The target is a PqqD family protein from Burkholderiales.

Target sequence: MTASDAHVAGESSRATIRLASSIHLREEPDGGALVVDDRTLTAARINRSAHVLFQALGRPCTLGDLVGIFADTVKCPVGEAFTPVAKLVEEAARLGWLEVQDGMSDNGISGAAGL

Starting minibinder sequence: QFIFLPYFNIYVFRFKNLGVGKKKFKKIIKKYEKESKKKYKKGKKKNSSDGEWDFIEFIGKFLQ

A model of the two together, with the target as the first chain:
Amino acid sequence: MTASDAHVAGESSRATIRLASSIHLREEPDGGALVVDDRTLTAARINRSAHVLFQALGRPCTLGDLVGIFADTVKCPVGEAFTPVAKLVEEAARLGWLEVQDGMSDNGISGAAGL
Amino acid sequence: QFIFLPYFNIYVFRFKNLGVGKKKFKKIIKKYEKESKKKYKKGKKKNSSDGEWDFIEFIGKFLQ
């Protein structure tokens, strides 16, 4: 339960998102891609639009970075890009494809020193 | 398995649920990529977004 809320809690401009280390993108000739997850033996086919965003997630990105990239790619206002991108990020996180880093990842918060 | 969002299509297959081990999984993916590249060159047109359908059809052979 609490793990699924991590990306929502970090949707401010400080949280960074990237593909999990088990995820490998394989480019397809039509501009789409395969998403290969060696950890869960999962393969997925994604279209070009999703591929552009997952390619960017090869490095840490904020949600805002992804929204900007998508809006620029499809030539739409940033305000219209937010919801599609946020939904994609939510689904990819649910599939276990993303890692989210919320600010500093040290243990300075109460309770974080333990377990 | 199939996720349709505005602008995004995602077709997910979990090979572990199909009884496929890691070695065979990698072999299937490698074979798909070879065949996908070969089909693309034979077609010589890249205006189709039917690569998603090709993937689904390819995996379907292993489900029969």
């Amino acid at each position: 339960m609490t793990a699924s809320d991590a990306h929502v809690a970090g949707e401010s401009s400080r949280a960074t998102i990237r593909l999990a280390s088990s995820i490998h993108l394989r480019e397809e000739p039509d501009g789409g891609a395969l998403v290969v997850d060696d950890r869960t033996l999962t393969a997925a086919r994604i279209n070009r639009s999703a591929h552009v965003l997952f390619q960017a997630l090869g490095r840490p990105c904020t949600l805002g970075d992804l929204v900007g990239i998508f809006a620029d790619t499809v030539k739409c206002p940033v305000g219209e890009a937010f919801t599609p991108v946020a939904k994609l990020v939510e689904e990819a996180a649910r599939l276990g494809w993303l890692e989210v880093q919320d600010g500093m990842s040290d243990n300075g918060i109460s309770g974080a020193a333990g377990l | 398995q199939f996720i349709f969002l505005p602008y995004f299509n995602i077709y997910v297959f979990r090979f572990k649920n199909l009884g496929v081990g890691k070695k065979k999984f990698k072999k299937i993916i490698k074979k798909y990529e070879k065949e996908s590249k070969k089909k693309y060159k034979k077609g010589k047109k890249k205006n189709s977004s039917d690569g998603e359908w090709d993937f689904i059809e390819f995996i379907g052979k292993f489900l029969q």

Binding was never measured; every structure and outcome described here is a computed prediction.

## Design 1: F8W and Y32H

F8W with Y32H left predicted affinity about level with the starting sequence, the first reference. Binder W8 occupied the same largely hydrophobic pocket as F8, lined by target S49, A50, L53, F70, P84 and L88, and added a hydrogen bond to the P84 backbone. Binder H32 kept the hydrogen bond to target E28, while binder L5 lost its packing.

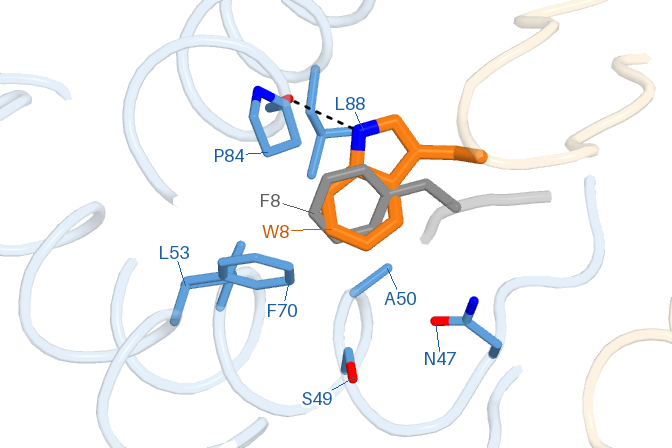
F8W (old side chain gray, new orange) among target residues in blue, including F70, P84 and L88. Only one of the repeated predictions is pictured each time, with dashes for its possible hydrogen bonds; the text goes by what most predictions agree on, which may be fewer bonds.

## Design 2: Y7W and F8H

Pairing Y7W with F8H made little difference to predicted affinity. Binder loop residue 7 moved from target F70 and P84 to T83 and K87, giving up its backbone hydrogen bonds. Binder H8 filled less of the pocket but hydrogen-bonded to the target P84 backbone, perhaps compensating.

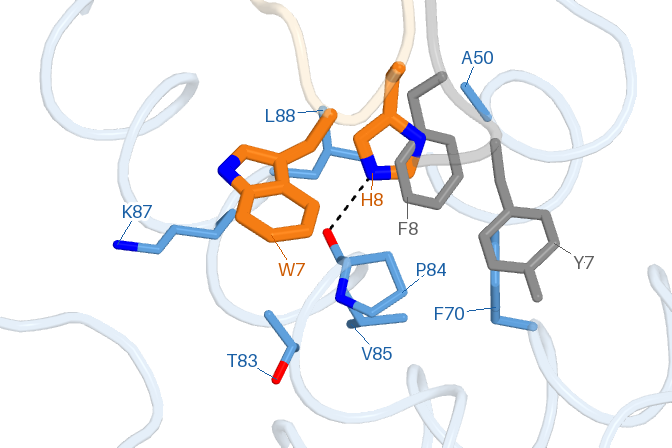
Y7W and F8H with target F70, T83, P84 and K87.

## Design 3: Y7H and K22T

With Y7H and K22T, predicted affinity held steady. Binder H7 retained target N47 and F70 while releasing S49 and P84. In the binder's first helix, T22 rested against target L41 as the lysine had.

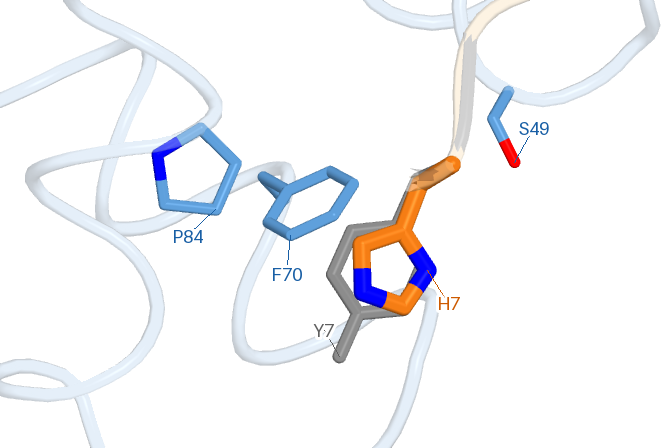
Y7H beside target S49, F70 and P84.

## Design 4: Y11L

Y11L lowered predicted affinity. This residue in the binder's second strand kept its backbone pairing with target R45 but lost its side-chain packing there. A flat aromatic ring probably suits the arginine better than a branched leucine does.

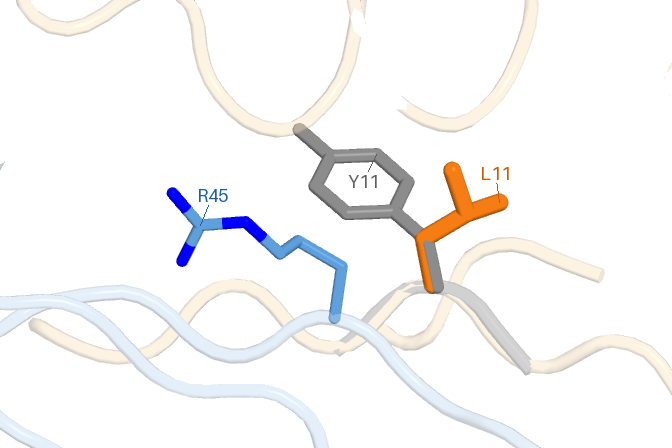
Y11L next to target R45.

## Design 5: S48D

S48D gave higher predicted affinity and became the reference. Both serine and aspartate, in the binder's second helix, only grazed target D30, so direct contacts do not explain the gain. The negative charge may have complemented nearby target R45 and R48. Elsewhere, binder Y32 switched its hydrogen bond from target E28 to R45.

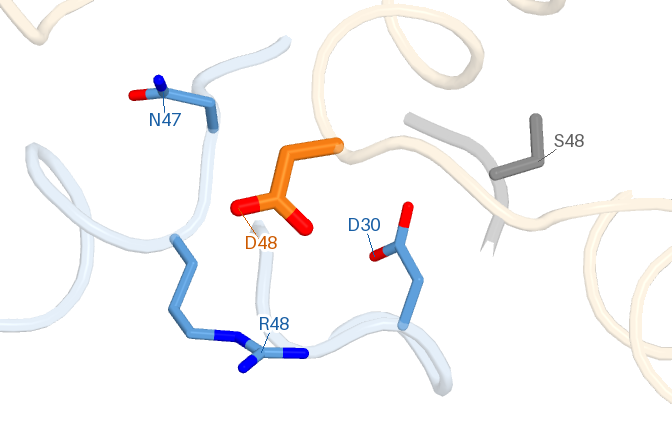
S48D near target D30, N47 and R48, with the old binder overlaid on the new pose.

## Design 6: K37L

After K37L, predicted affinity was essentially unchanged. Either side chain at this first-helix position merely brushed target P29, leaving leucine little surface to bury.

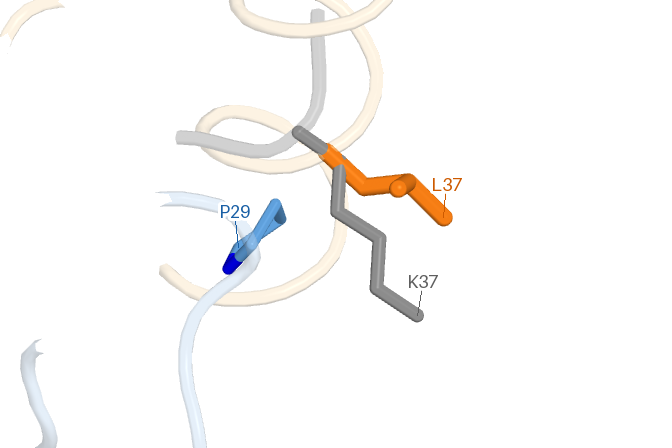
K37L beside target P29.

## Design 7: F8M and I29L

F8M and I29L together raised predicted affinity, and both entered the reference. Binder M8 reached the same pocket residues as phenylalanine, possibly fitting them more comfortably with its flexible chain. In the first helix, binder residue 29 shifted from target L34 to V36 and A43. This design alone could not separate the two effects.

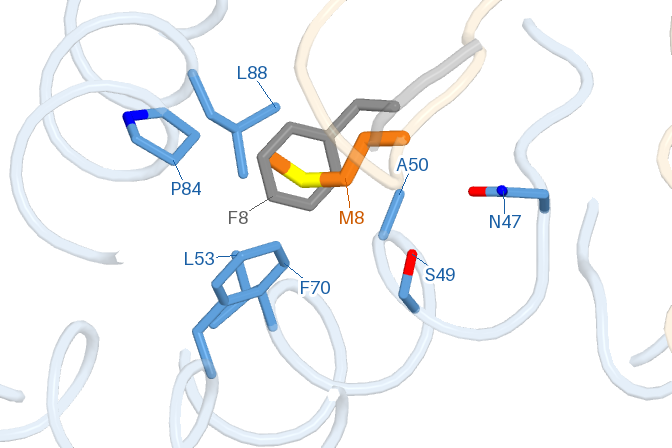
F8M among target A50, L53, F70, P84 and L88.

## Design 8: I3L, I10M and L29S

Combining I3L, I10M and L29S made predicted affinity far lower. Binder L3 and M10 each broadened their contacts, both reaching target L88, but binder S29 lost the packing on target V36 and A43. A small polar residue over that hydrophobic patch is a plausible cause, though the strand substitutions may have contributed.

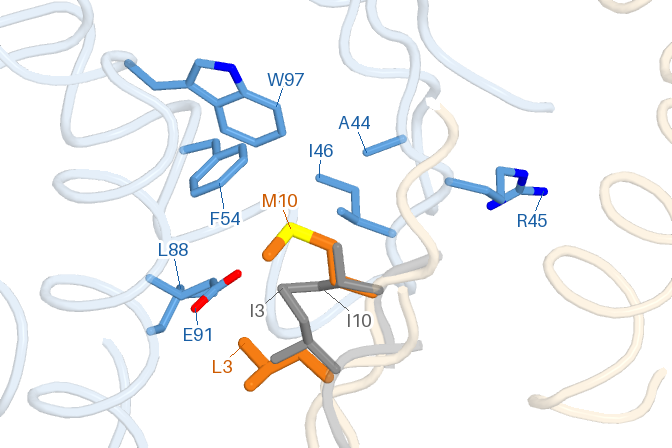
I3L and I10M with target I46, L88, E91 and W97.

## Design 9: I3N

I3N brought predicted affinity below the reference. Isoleucine in the binder's first strand had lain against target E91, whereas asparagine found no lasting contact. The position seems to benefit from a nonpolar group against the glutamate's carbon chain.

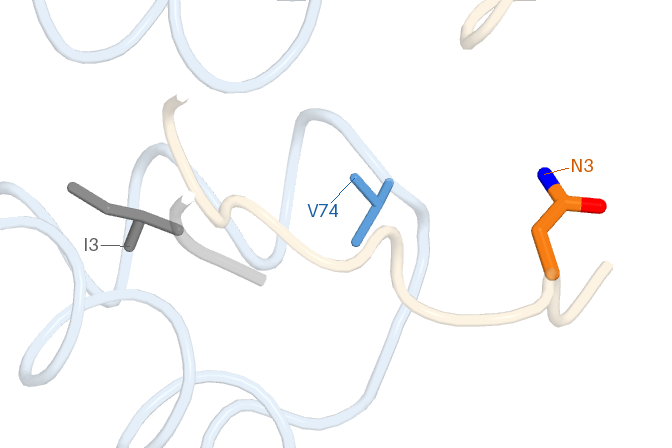
I3N with target V74, the old binder superimposed on the new pose.

## Design 10: M8F

Restoring phenylalanine through M8F resulted in lower predicted affinity. With binder L29 retained, this isolated an advantage for methionine in this background. Both side chains touched the same target residues, so the difference may lie in how they fitted the pocket.

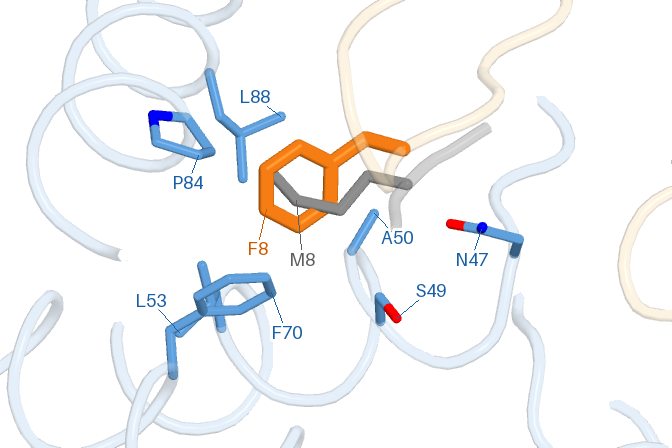
M8F surrounded by target A50, L53, F70, P84 and L88.

## Design 11: L5A

With L5A, predicted affinity fell. Leucine in the binder's first strand had covered target K87 and L88, but alanine reached only P84, and binder M8 lost contact with target L53. The longer side chain probably helped close the pocket's edge.

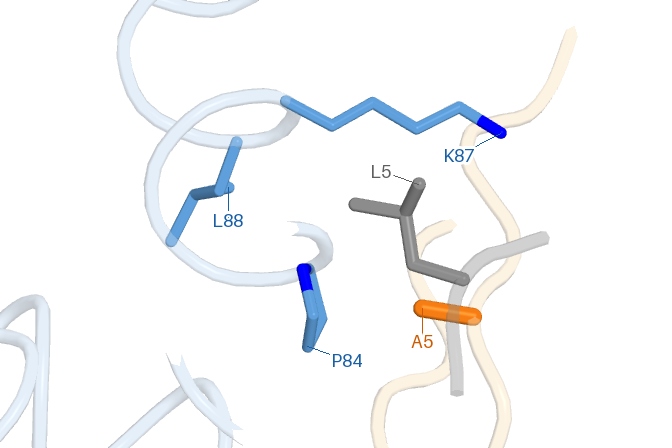
L5A near target P84, K87 and L88.

## Design 12: Y7F, N9K and K26M

Y7F, N9K and K26M produced no clear change in predicted affinity. Binder F7 still lay against target F70 and V74, despite losing a backbone hydrogen bond to S49. Binder K9 preserved the bonds to target N47, which used the binder's backbone, and binder M26 picked up target V36.

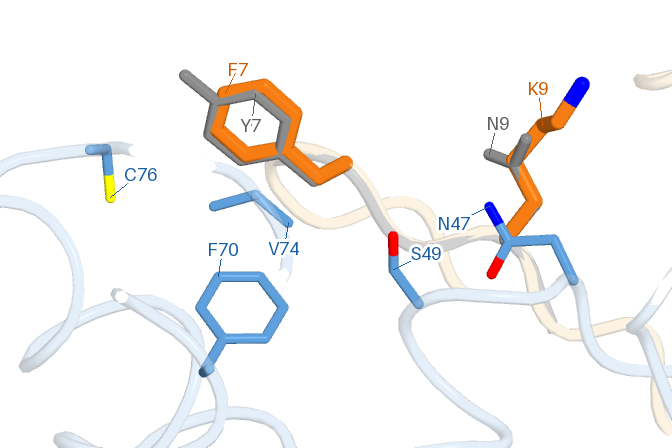
Y7F and N9K with target N47, S49, F70 and V74.

## Design 13: K26Y

K26Y roughly matched the reference in predicted affinity. Lysine in the binder's first helix had hardly reached target D38, while tyrosine hydrogen-bonded to it and also met V36. The cost of displacing water from the aspartate may have offset these contacts.

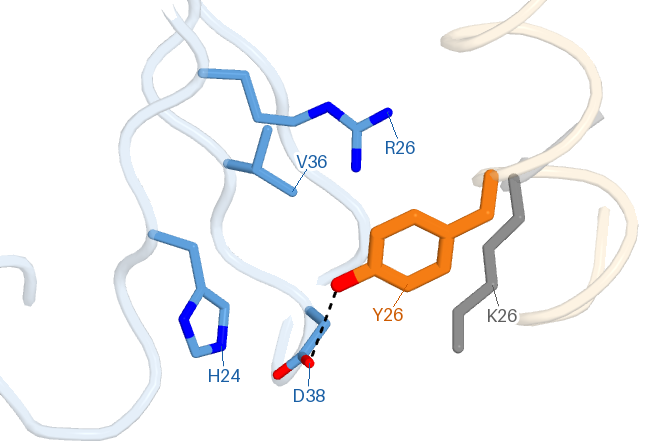
K26Y alongside target H24, R26, V36 and D38.

## Design 14: V20S and F55V

V20S with F55V sharply lowered predicted affinity. F55, in the binder's second helix, had spanned target L34, A43 and R45, but valine kept only R45. Binder S20 lost a marginal contact with target L41, and binder F15 lost its backbone pairing with that residue. Removing the ring seems the likelier cause, although neither substitution was tested alone.

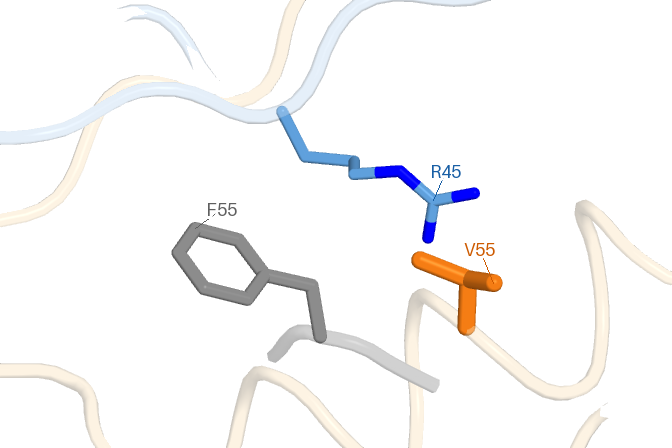
F55V beside target R45, with the old binder laid over the new pose.

## Design 15: V20I, L29I and K45I

For V20I, L29I and K45I together, predicted affinity was higher, and all three were carried into the reference. Binder loop residue I45 settled against target D30, which lysine had only skimmed. Binder I20 remained at the fringe of target L41, and the restored binder I29 touched target L34, V36 and A43 only lightly. The gain cannot be assigned to any one substitution.

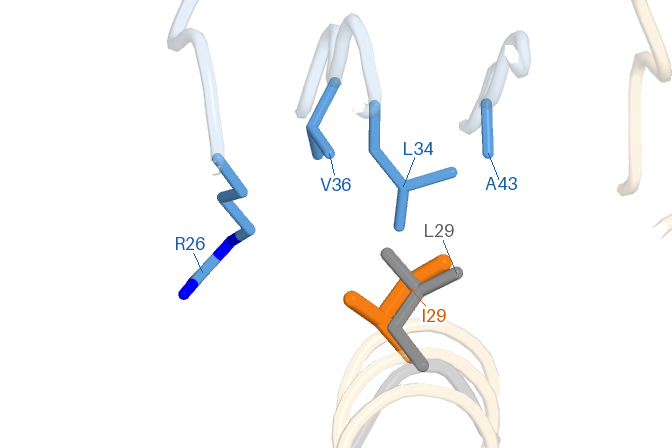
L29I facing target R26, L34, V36 and A43.

## Design 16: N47L and G51Y

N47L and G51Y led to much lower predicted affinity. Binder loop residue 47 lost its faint contact with target D30, while binder Y51 pressed against target P29 and D30, where glycine had made little contact. The added bulk may have shifted the binder, whose S36 lost its hydrogen bond to target E28, but either substitution could be responsible.

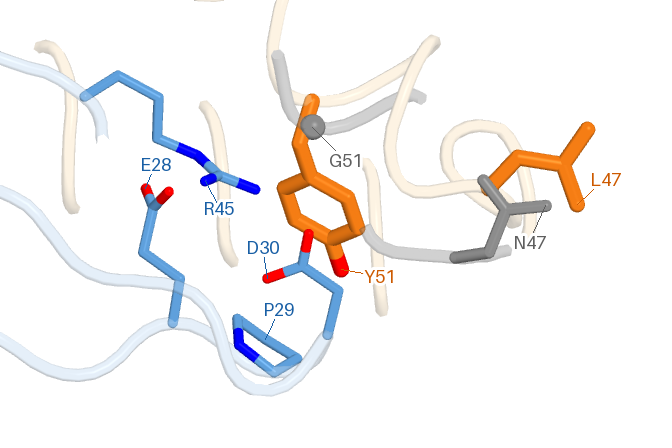
N47L and G51Y with target E28, P29, D30 and R45.

## Design 17: Q1E

Q1E left predicted affinity far below the reference. Neither residue at the binder's N terminus contacted the target consistently, yet binder I3 lost target E91, and binder L5 slid from target K87 and L88 to E91. The new charge may have displaced the first strand, though no direct contact explains it.

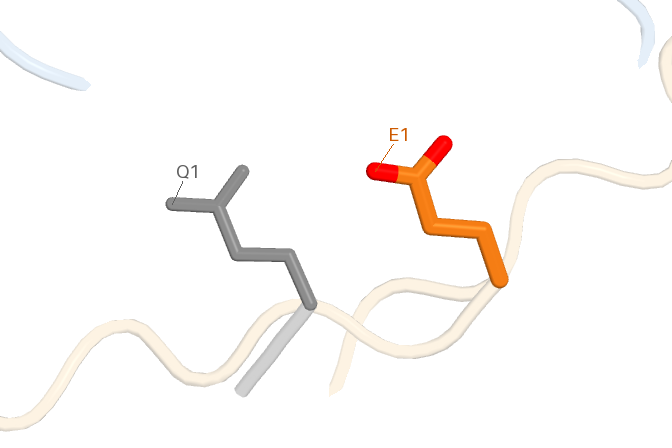
Q1E with the old binder overlaid on the new pose and no target residue near enough to draw.

## The best design

Design 15 was the best overall, with a confidently modelled interface and far higher predicted affinity than the start. Its net substitutions were F8M, V20I, K45I and S48D. In this model, binder D48 formed a salt bridge with target R45 and hydrogen-bonded to the target R48 backbone, a possible explanation for its earlier benefit.

Final sequence: QFIFLPYMNIYVFRFKNLGIGKKKFKKIIKKYEKESKKKYKKGKIKNDSDGEWDFIEFIGKFLQ

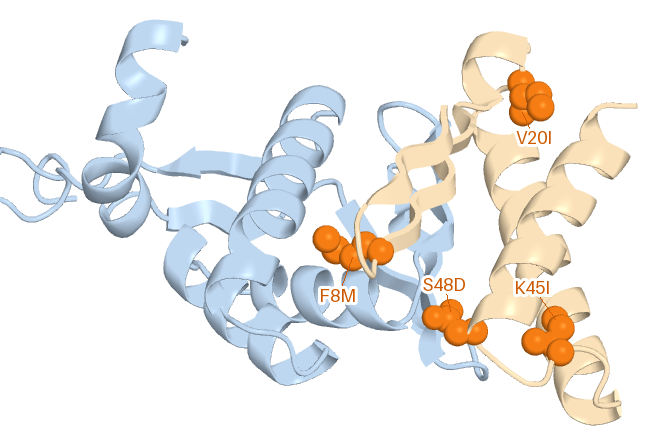
The final complex, with the target pale blue, the binder pale orange and side chains that differ from the start as orange spheres.

## What the predictions favor

The predictions favored a binder strand whose residues 9, 11, 13 and 15 paired with the backbone of target N47, R45, A43 and L41, flanked by hydrophobic side chains. In the binder, that meant methionine over phenylalanine at 8, aliphatic residues at 3 and 5, tyrosine over leucine at 11, and probably a large aromatic at 55. Aspartate was preferred to serine at 48, and isoleucines at 20, 29 and 45 were favored as a group. Binder positions 7, 26 and 37 tolerated change.

The models argued against a polar residue at binder position 3, a short one at 5 and an acidic one at 1. Less certainly, because these came with other substitutions, they also disfavored serine at 29, valine at 55 and bulk at 51.